Student: The target is a DUF3489 domain-containing protein from Hyphomicrobiales.

Target sequence: MAKPKPQPIADAAPATLTSRTTKQELVLSLLNRKEGASVEDIMKATSWQGHSVRGFFAGTVKKKLGFTLTSSRAEGEVRRYRIELRGAR

Starting nanobody: QVQLQESGGGLVQPGGSLRLSCAASGTIANINAMGWYRQAPGKERELVASIFRLGLAFYAESVEGRFTISRDNVKNTLYLQMNSLKPEDTAMYYCRDMDTQSWGQGTQVTVSS

The two are predicted to dock like this:
């Protein structure tokens, strides 16, 4: 299923905010997969820079939402990140 | 401030079903993440399921496949459909706005024959 393409607008802070919210939920869905996602996977899917992906991991996923973010790397492969729920606090 | 009120708890036999509701009021428009938590006697409160505005949902492993979280953004109501209930699901269930960290008062679910 192809996802809708956003309409480009020369200016428009409101479109940027809507786009950011949609991209944040996309990132969470990628991290929820059994195989998780690499930073590179997320950059490709969102057009975010690597530092923005890592900032989202630290500031939103871990700190605001309180999810556990785990990672693993098989030899010769990129590091993959995955969300796990954590207890109430 | 968002105010949260749970309902729908009760006594049910093993294998039964319940549907919990959580009405959100106050500052309604911007709740991005909501969740259901539970606390059994003598245990710590645990996250059961969470859901985001566009419908992305996360579940604790112990309830996956049996519970379904949903939300109605028009009514600002969060739901938890609980099927195939087991005695270990017995707990006080709490609704939470995960953005503001606000809690409801809870609704008791008791699964017993």
């Amino acid at each position: 299923m192809a996802k809708p393409k956003p309409q480009p607008i020369a200016d428009a802070a409101p479109a940027t905010l809507t786009s950011r919210t949609t991209k944040q939920e996309l990132v969470l869905s990628l991290l929820n997969r059994k195989e998780g996602a690499s930073v590179e996977d997320i950059m490709k899917a969102t057009s975010w820079q690597g530092h923005s992906v890592r900032g989202f991991f630290a500031g939103t996923v871990k700190k605001k939402l309180g999810f556990t973010l785990t990672s693993s790397r098989a030899e010769g492969e990129v590091r993959r990140y995955r969300i796990e729920l954590r207890g109430a606090r | 401030q968002v105010q949260l009120q749970e309902s729908g708890g009760g006594l049910v036999q093993p294998g039964g079903s319940l549907r919990l509701s959580c009405a959100a009021s106050g500052t309604i428009a911007n709740i991005n993440a909501m969740g259901w938590y539970r606390q059994a006697p003598g245990k710590e409160r645990e996250l059961v399921a969470s859901i985001f505005r566009l419908g992305l949902a996360f579940y604790a492993e112990s309830v996956e496949g049996r519970f379904t979280i949903s939300r109605d953004n028009v009514k600002n109501t969060l739901y938890l459909q609980m099927n195939s209930l087991k005695p270990e699901d017995t707990a006080m269930y709490y609704c939470r706005d995960m953005d503001t960290q606000s809690w409801g008062q809870g609704t008791q679910v008791t699964v017993s024959s």

All structures and binding changes here are computed predictions, unconfirmed by measurement.

Would F52L disrupt binding to the target?

Tutor: Yes, predicted binding is disrupted. The binder's Phe52, in CDR2, rests against target Glu25, Leu28, Leu65 and Phe67. Leucine yields no reliable pose, perhaps because it fits this largely hydrophobic patch less well. The starting design remains the reference, our best so far.

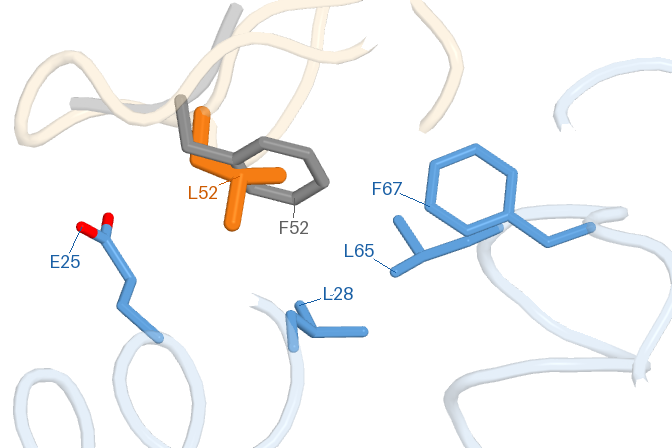
F52L, with the old side chain gray, the new one orange, and target Glu25, Leu28, Leu65 and Phe67 blue. Dashes in these pictures mark polar contacts in a single prediction; the description keeps to bonds found in a majority of the models.

Student: Is complex formation favoured or disfavoured by F58Y with Q101N?

Tutor: Disfavoured, in the prediction. Phe58 in CDR2 contacts target Leu28, Asn32, Phe67, Ile83 and Leu85, while Gln101 in CDR3 grazes target Lys64 and Arg89. The variant cannot be placed confidently. A hydroxyl may suit that greasy patch poorly, but either mutation could be responsible.

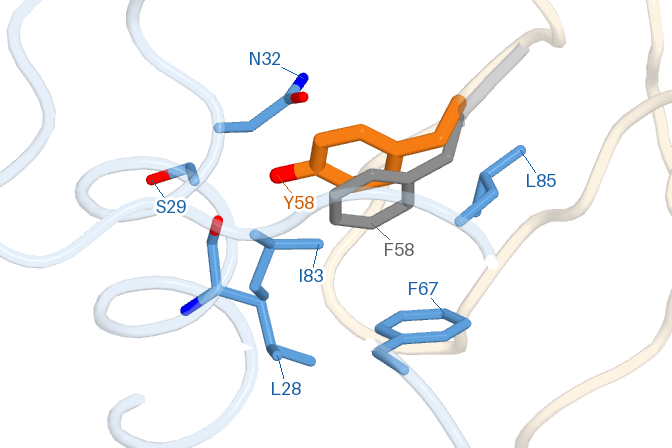
F58Y overlaid on the earlier pose, with target Leu28, Asn32, Phe67, Ile83 and Leu85.

Student: Characterise the binding outcome of R53Y.

Tutor: Essentially unchanged predicted binding, so the reference stays. Arg53 in CDR2 only brushes target Glu25. In a shifted pose, tyrosine meets target Leu17 and makes a backbone hydrogen bond to Glu25, without net benefit.

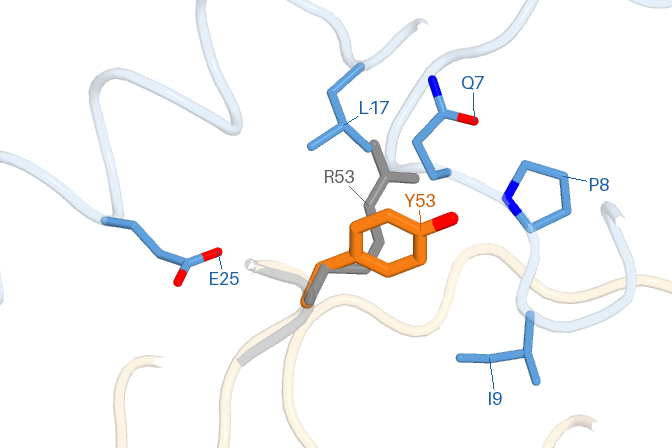
R53Y in the new pose, with target Leu17 and Glu25.

Student: Does the R96N variant represent an improvement?

Tutor: No, a predicted regression. Arg96 in CDR3 hardly reaches target Arg89, yet asparagine leaves the pose uncertain. So faint a contact doesn't explain the loss.

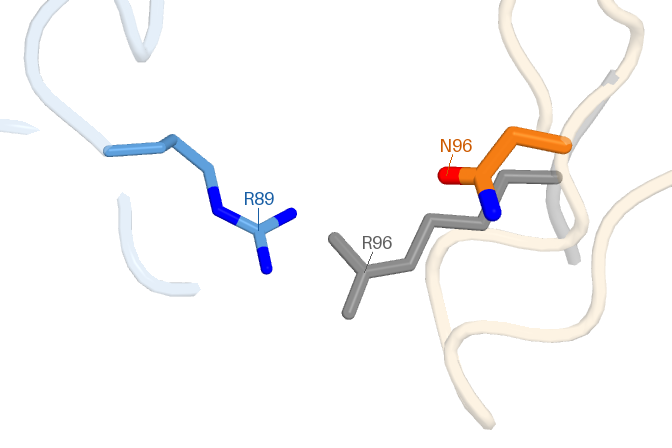
R96N, with target Arg89.

Student: Quick question: does L56D with F58E make it bind better?

Tutor: No, it is expected to bind worse, with no dependable pose. Leu56 in CDR2 lies against target Glu25, Leu28 and Ser29, with a backbone hydrogen bond to Glu25, and Phe58 covers the neighbouring hydrophobic patch. Burying two carboxylates there is probably costly, though their effects can't be separated.

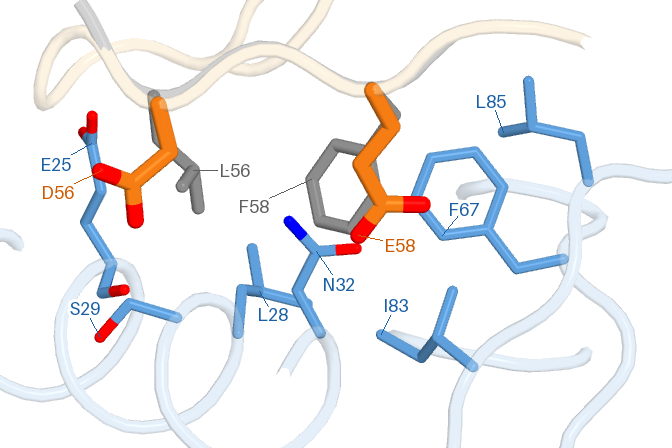
L56D and F58E overlaid on the earlier pose, with target Glu25, Leu28, Ser29, Phe67 and Leu85.

Student: Would F52M with Y59N disrupt binding?

Tutor: No, the pair enhances predicted binding and becomes the reference. Met52 keeps target Glu25, Leu28 and Leu65 but gives up Phe67, and the binder's Arg53 gains a backbone hydrogen bond to Glu25. CDR2 position 59 skims target Leu85 before and after. Flexible methionine may let the loop settle, but neither mutation can be credited alone.

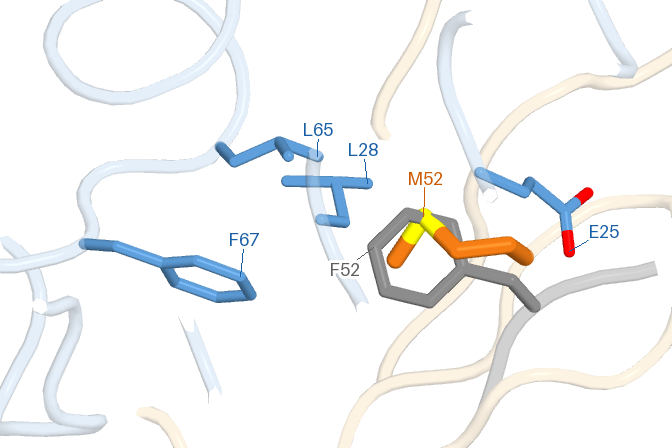
F52M, with target Glu25, Leu28, Leu65 and Phe67.

Student: Is complex formation favoured or disfavoured by N32S?

Tutor: Disfavoured, as modelled. Neither asparagine nor serine at the binder's position 32, in CDR1, touches the target consistently, so the contacts offer no explanation.

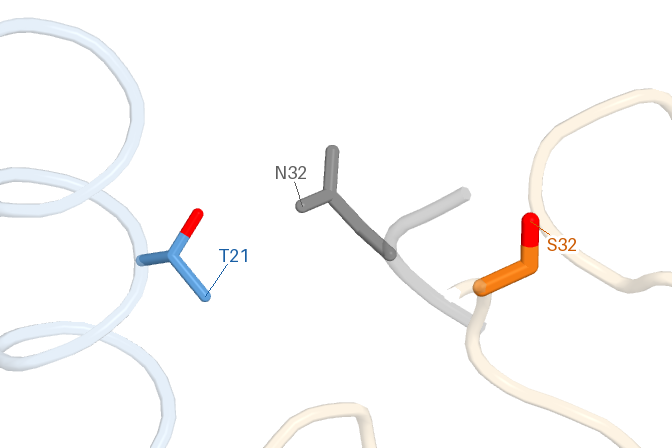
N32S, with target Thr21.

Student: Characterise the binding outcome of D99S.

Tutor: Impaired binding is predicted. Asp99 in CDR3 lightly touches target Lys64, whereas serine holds no lasting contact. Removing the negative charge may cost an attraction to that lysine.

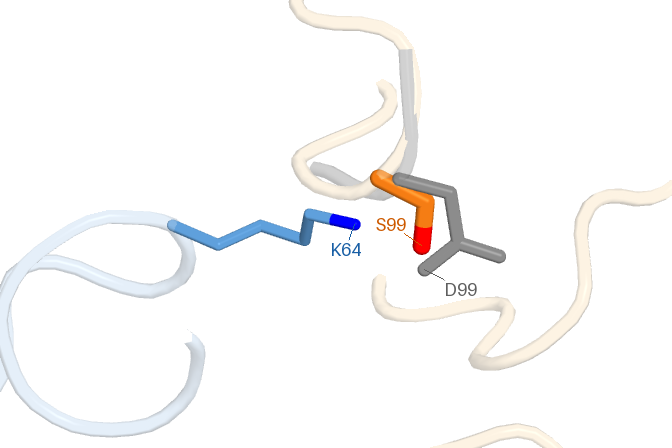
D99S in the new pose, with target Lys64.

Student: Is the M52I variant an improvement?

Tutor: No, a computed regression. Isoleucine retains target Leu28 and Leu65 but loses methionine's contact with Glu25, and the binder sits differently. Branching close to the backbone may make it a poorer fit.

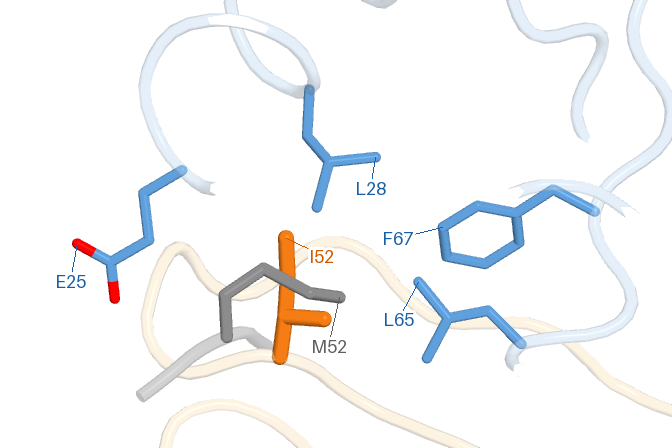
M52I, with target Glu25, Leu28, Leu65 and Phe67.

Student: Quickly, does L56Y make it bind better?

Tutor: No, it is predicted to bind far worse. Leucine nestles against target Glu25, Leu28 and Ser29, while tyrosine gives no trustworthy pose. The ring may be too bulky so near the backbone hydrogen bond to Glu25.

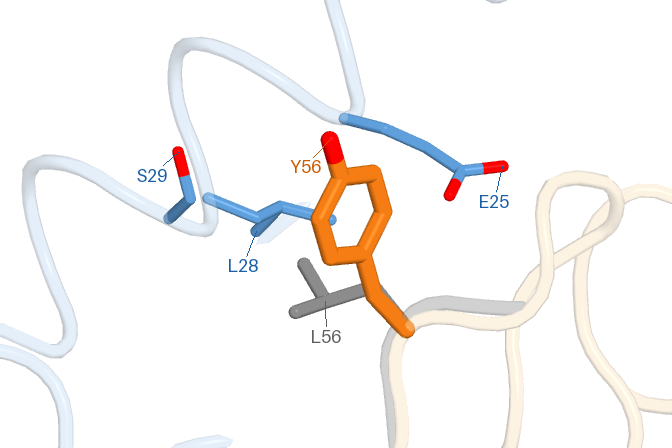
L56Y overlaid on the earlier pose, with target Glu25, Leu28 and Ser29.

Student: Would L56I disrupt binding?

Tutor: Yes, predicted binding is severely disrupted, and no clear pose emerges. Isoleucine matches leucine in size and is similarly hydrophobic, which suggests that this spot on the target helix selects for shape.

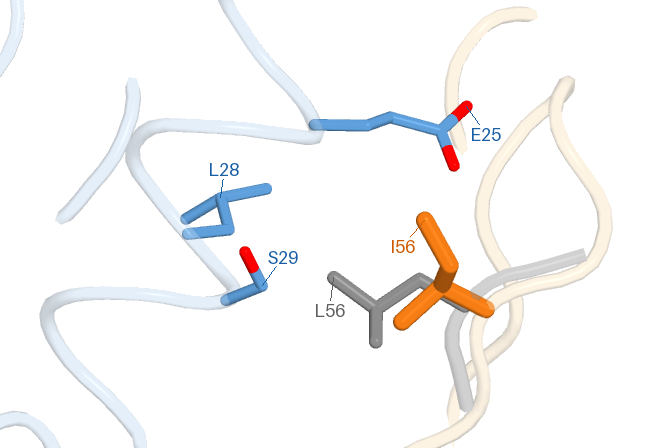
L56I overlaid on the earlier pose, with target Glu25, Leu28 and Ser29.

Student: Is complex formation favoured or disfavoured by Q101Y?

Tutor: Strongly disfavoured, in the prediction. Gln101 only grazes target Lys64, and with tyrosine the binder's placement becomes uncertain. That light contact doesn't account for so large a drop.

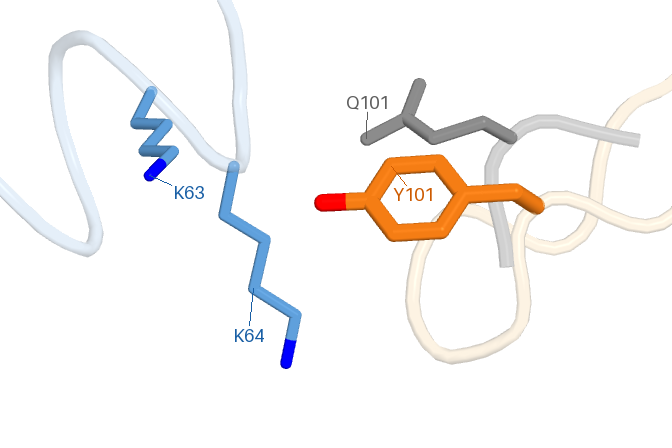
Q101Y, with target Lys63 and Lys64.

Student: Characterise the binding outcome of N32F.

Tutor: Improved predicted binding, making this the new reference. Where the binder's asparagine had no steady partner, phenylalanine lies against target Gln24, Glu25 and Leu28 in a shifted pose. Covering more of that helix may help in this design.

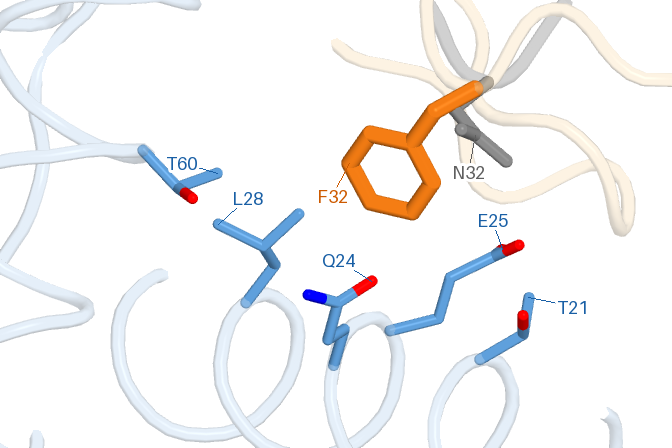
N32F, with target Gln24, Glu25 and Leu28.

Student: Does F32E with G55P represent an improvement?

Tutor: No, a large predicted regression, without a credible pose. The variant removes the ring contacting target Gln24, Glu25 and Leu28, and replaces CDR2's Gly55, which brushes Glu25. Proline restricts the backbone and might distort that loop, but the pair doesn't isolate a cause.

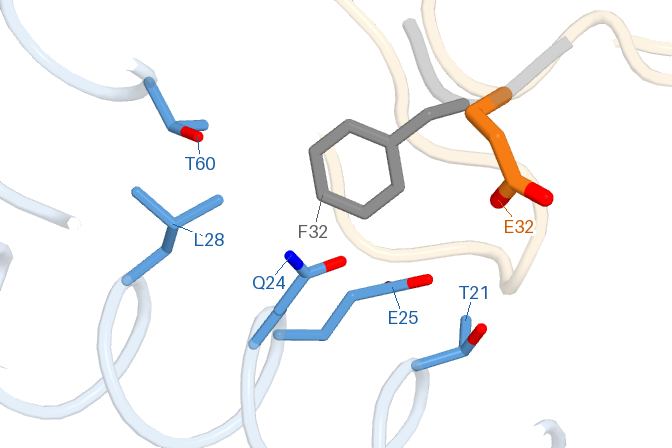
F32E overlaid on the earlier pose, with target Gln24, Glu25 and Leu28.

Student: Quick question: does F32L with R96E make it bind better?

Tutor: No, modelled binding is far worse. Of the ring's target partners, Leu32 keeps only Gln24, and position 96 grazes target Arg86 instead of Arg89. As the pose shifts, framework Leu47 loses target Phe67 and Ala88, and Met52 loses target Leu65. Either mutation could drive this wider loss of packing.

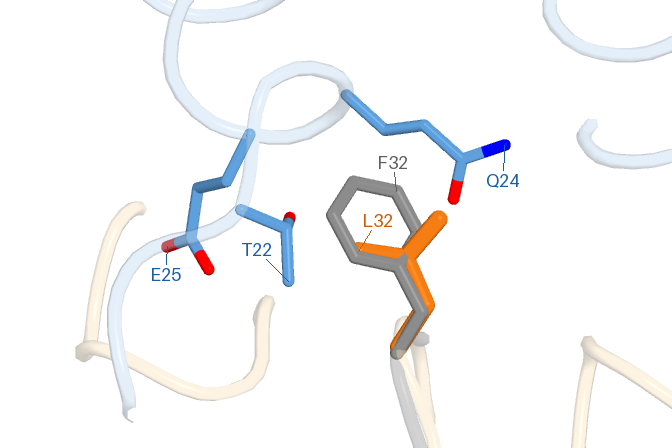
F32L in the new pose, with target Thr22, Gln24 and Glu25.

Student: Would F58I disrupt binding?

Tutor: No, it greatly enhances predicted binding and joins the reference. Isoleucine keeps target Asn32, Phe67 and Leu85 while releasing Leu28 and Ile83. The binder's Met52 loses target Leu65, but its Ser50 now meets target Phe67, and its Asp99 forms a salt bridge with target Lys64. A smaller hydrophobic side chain may let the surrounding interface seat better.

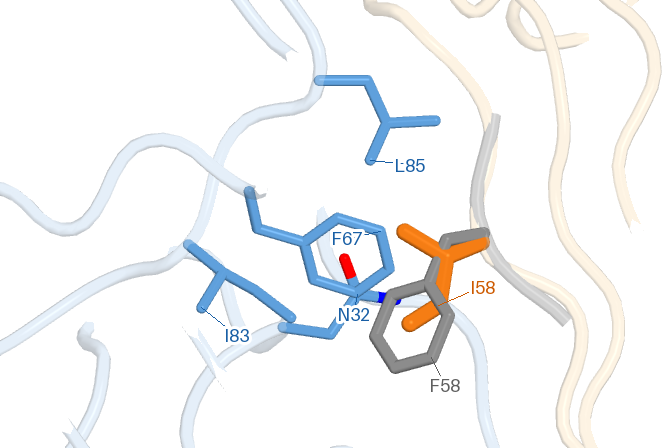
F58I in the new pose, with target Asn32, Phe67, Ile83 and Leu85.

Student: Is complex formation favoured or disfavoured by F32E alone?

Tutor: Neither; predicted formation is about the same, so the reference keeps Phe32. The ring contacts target Thr21, Gln24 and Leu28, whereas glutamate just skims Thr21 and Lys64. The binder's Leu54 gains contact with Thr21, perhaps compensating. This casts suspicion on G55P in the earlier pair, although the reference has since changed.

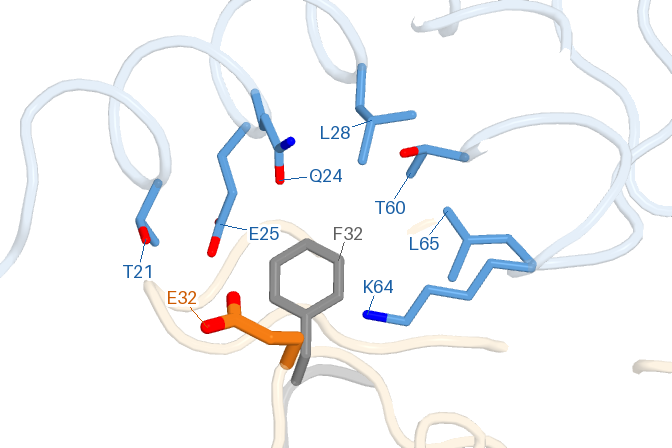
F32E, with target Thr21, Gln24, Leu28 and Lys64.

Student: Which design is best overall?

Tutor: The one carrying N32F, F52M, F58I and Y59N. It has a confidently modelled interface and is predicted to bind far better than the start.

Final sequence: QVQLQESGGGLVQPGGSLRLSCAASGTIANIFAMGWYRQAPGKERELVASIMRLGLAINAESVEGRFTISRDNVKNTLYLQMNSLKPEDTAMYYCRDMDTQSWGQGTQVTVSS

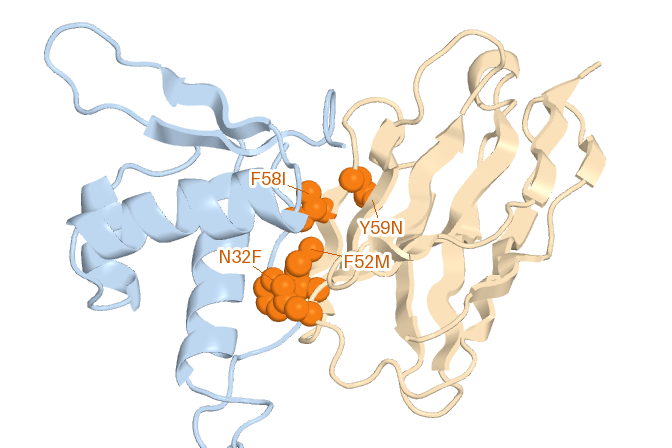
The final complex, with the target pale blue, the binder pale orange and the mutated side chains as orange spheres.

Student: What does this target want from a binder?

Tutor: The predictions favour a CDR2 that fits closely against the target helix bearing Glu25 and Leu28. The binder's Arg53, Leu54 and Leu56 make backbone hydrogen bonds to Glu25, and Arg53 also engages target Thr16 and Leu17. Hydrophobic shape appears to matter: leucine is preferred at 56, methionine over isoleucine at 52, and isoleucine over phenylalanine at 58, which covers target Phe67 and Leu85 alongside the binder's Leu47.

In CDR3, the predictions favour keeping Asp99 paired with target Lys64, Gln101 hydrogen bonded to that lysine's backbone, and Arg96, whose role is unclear. At binder position 32, phenylalanine improves on asparagine, though glutamate does about as well once Ile58 is present.

They argue against tyrosine or isoleucine at 56, leucine or isoleucine at 52, acidic residues at 56 and 58 together, tyrosine at 101 and, less certainly, proline at 55.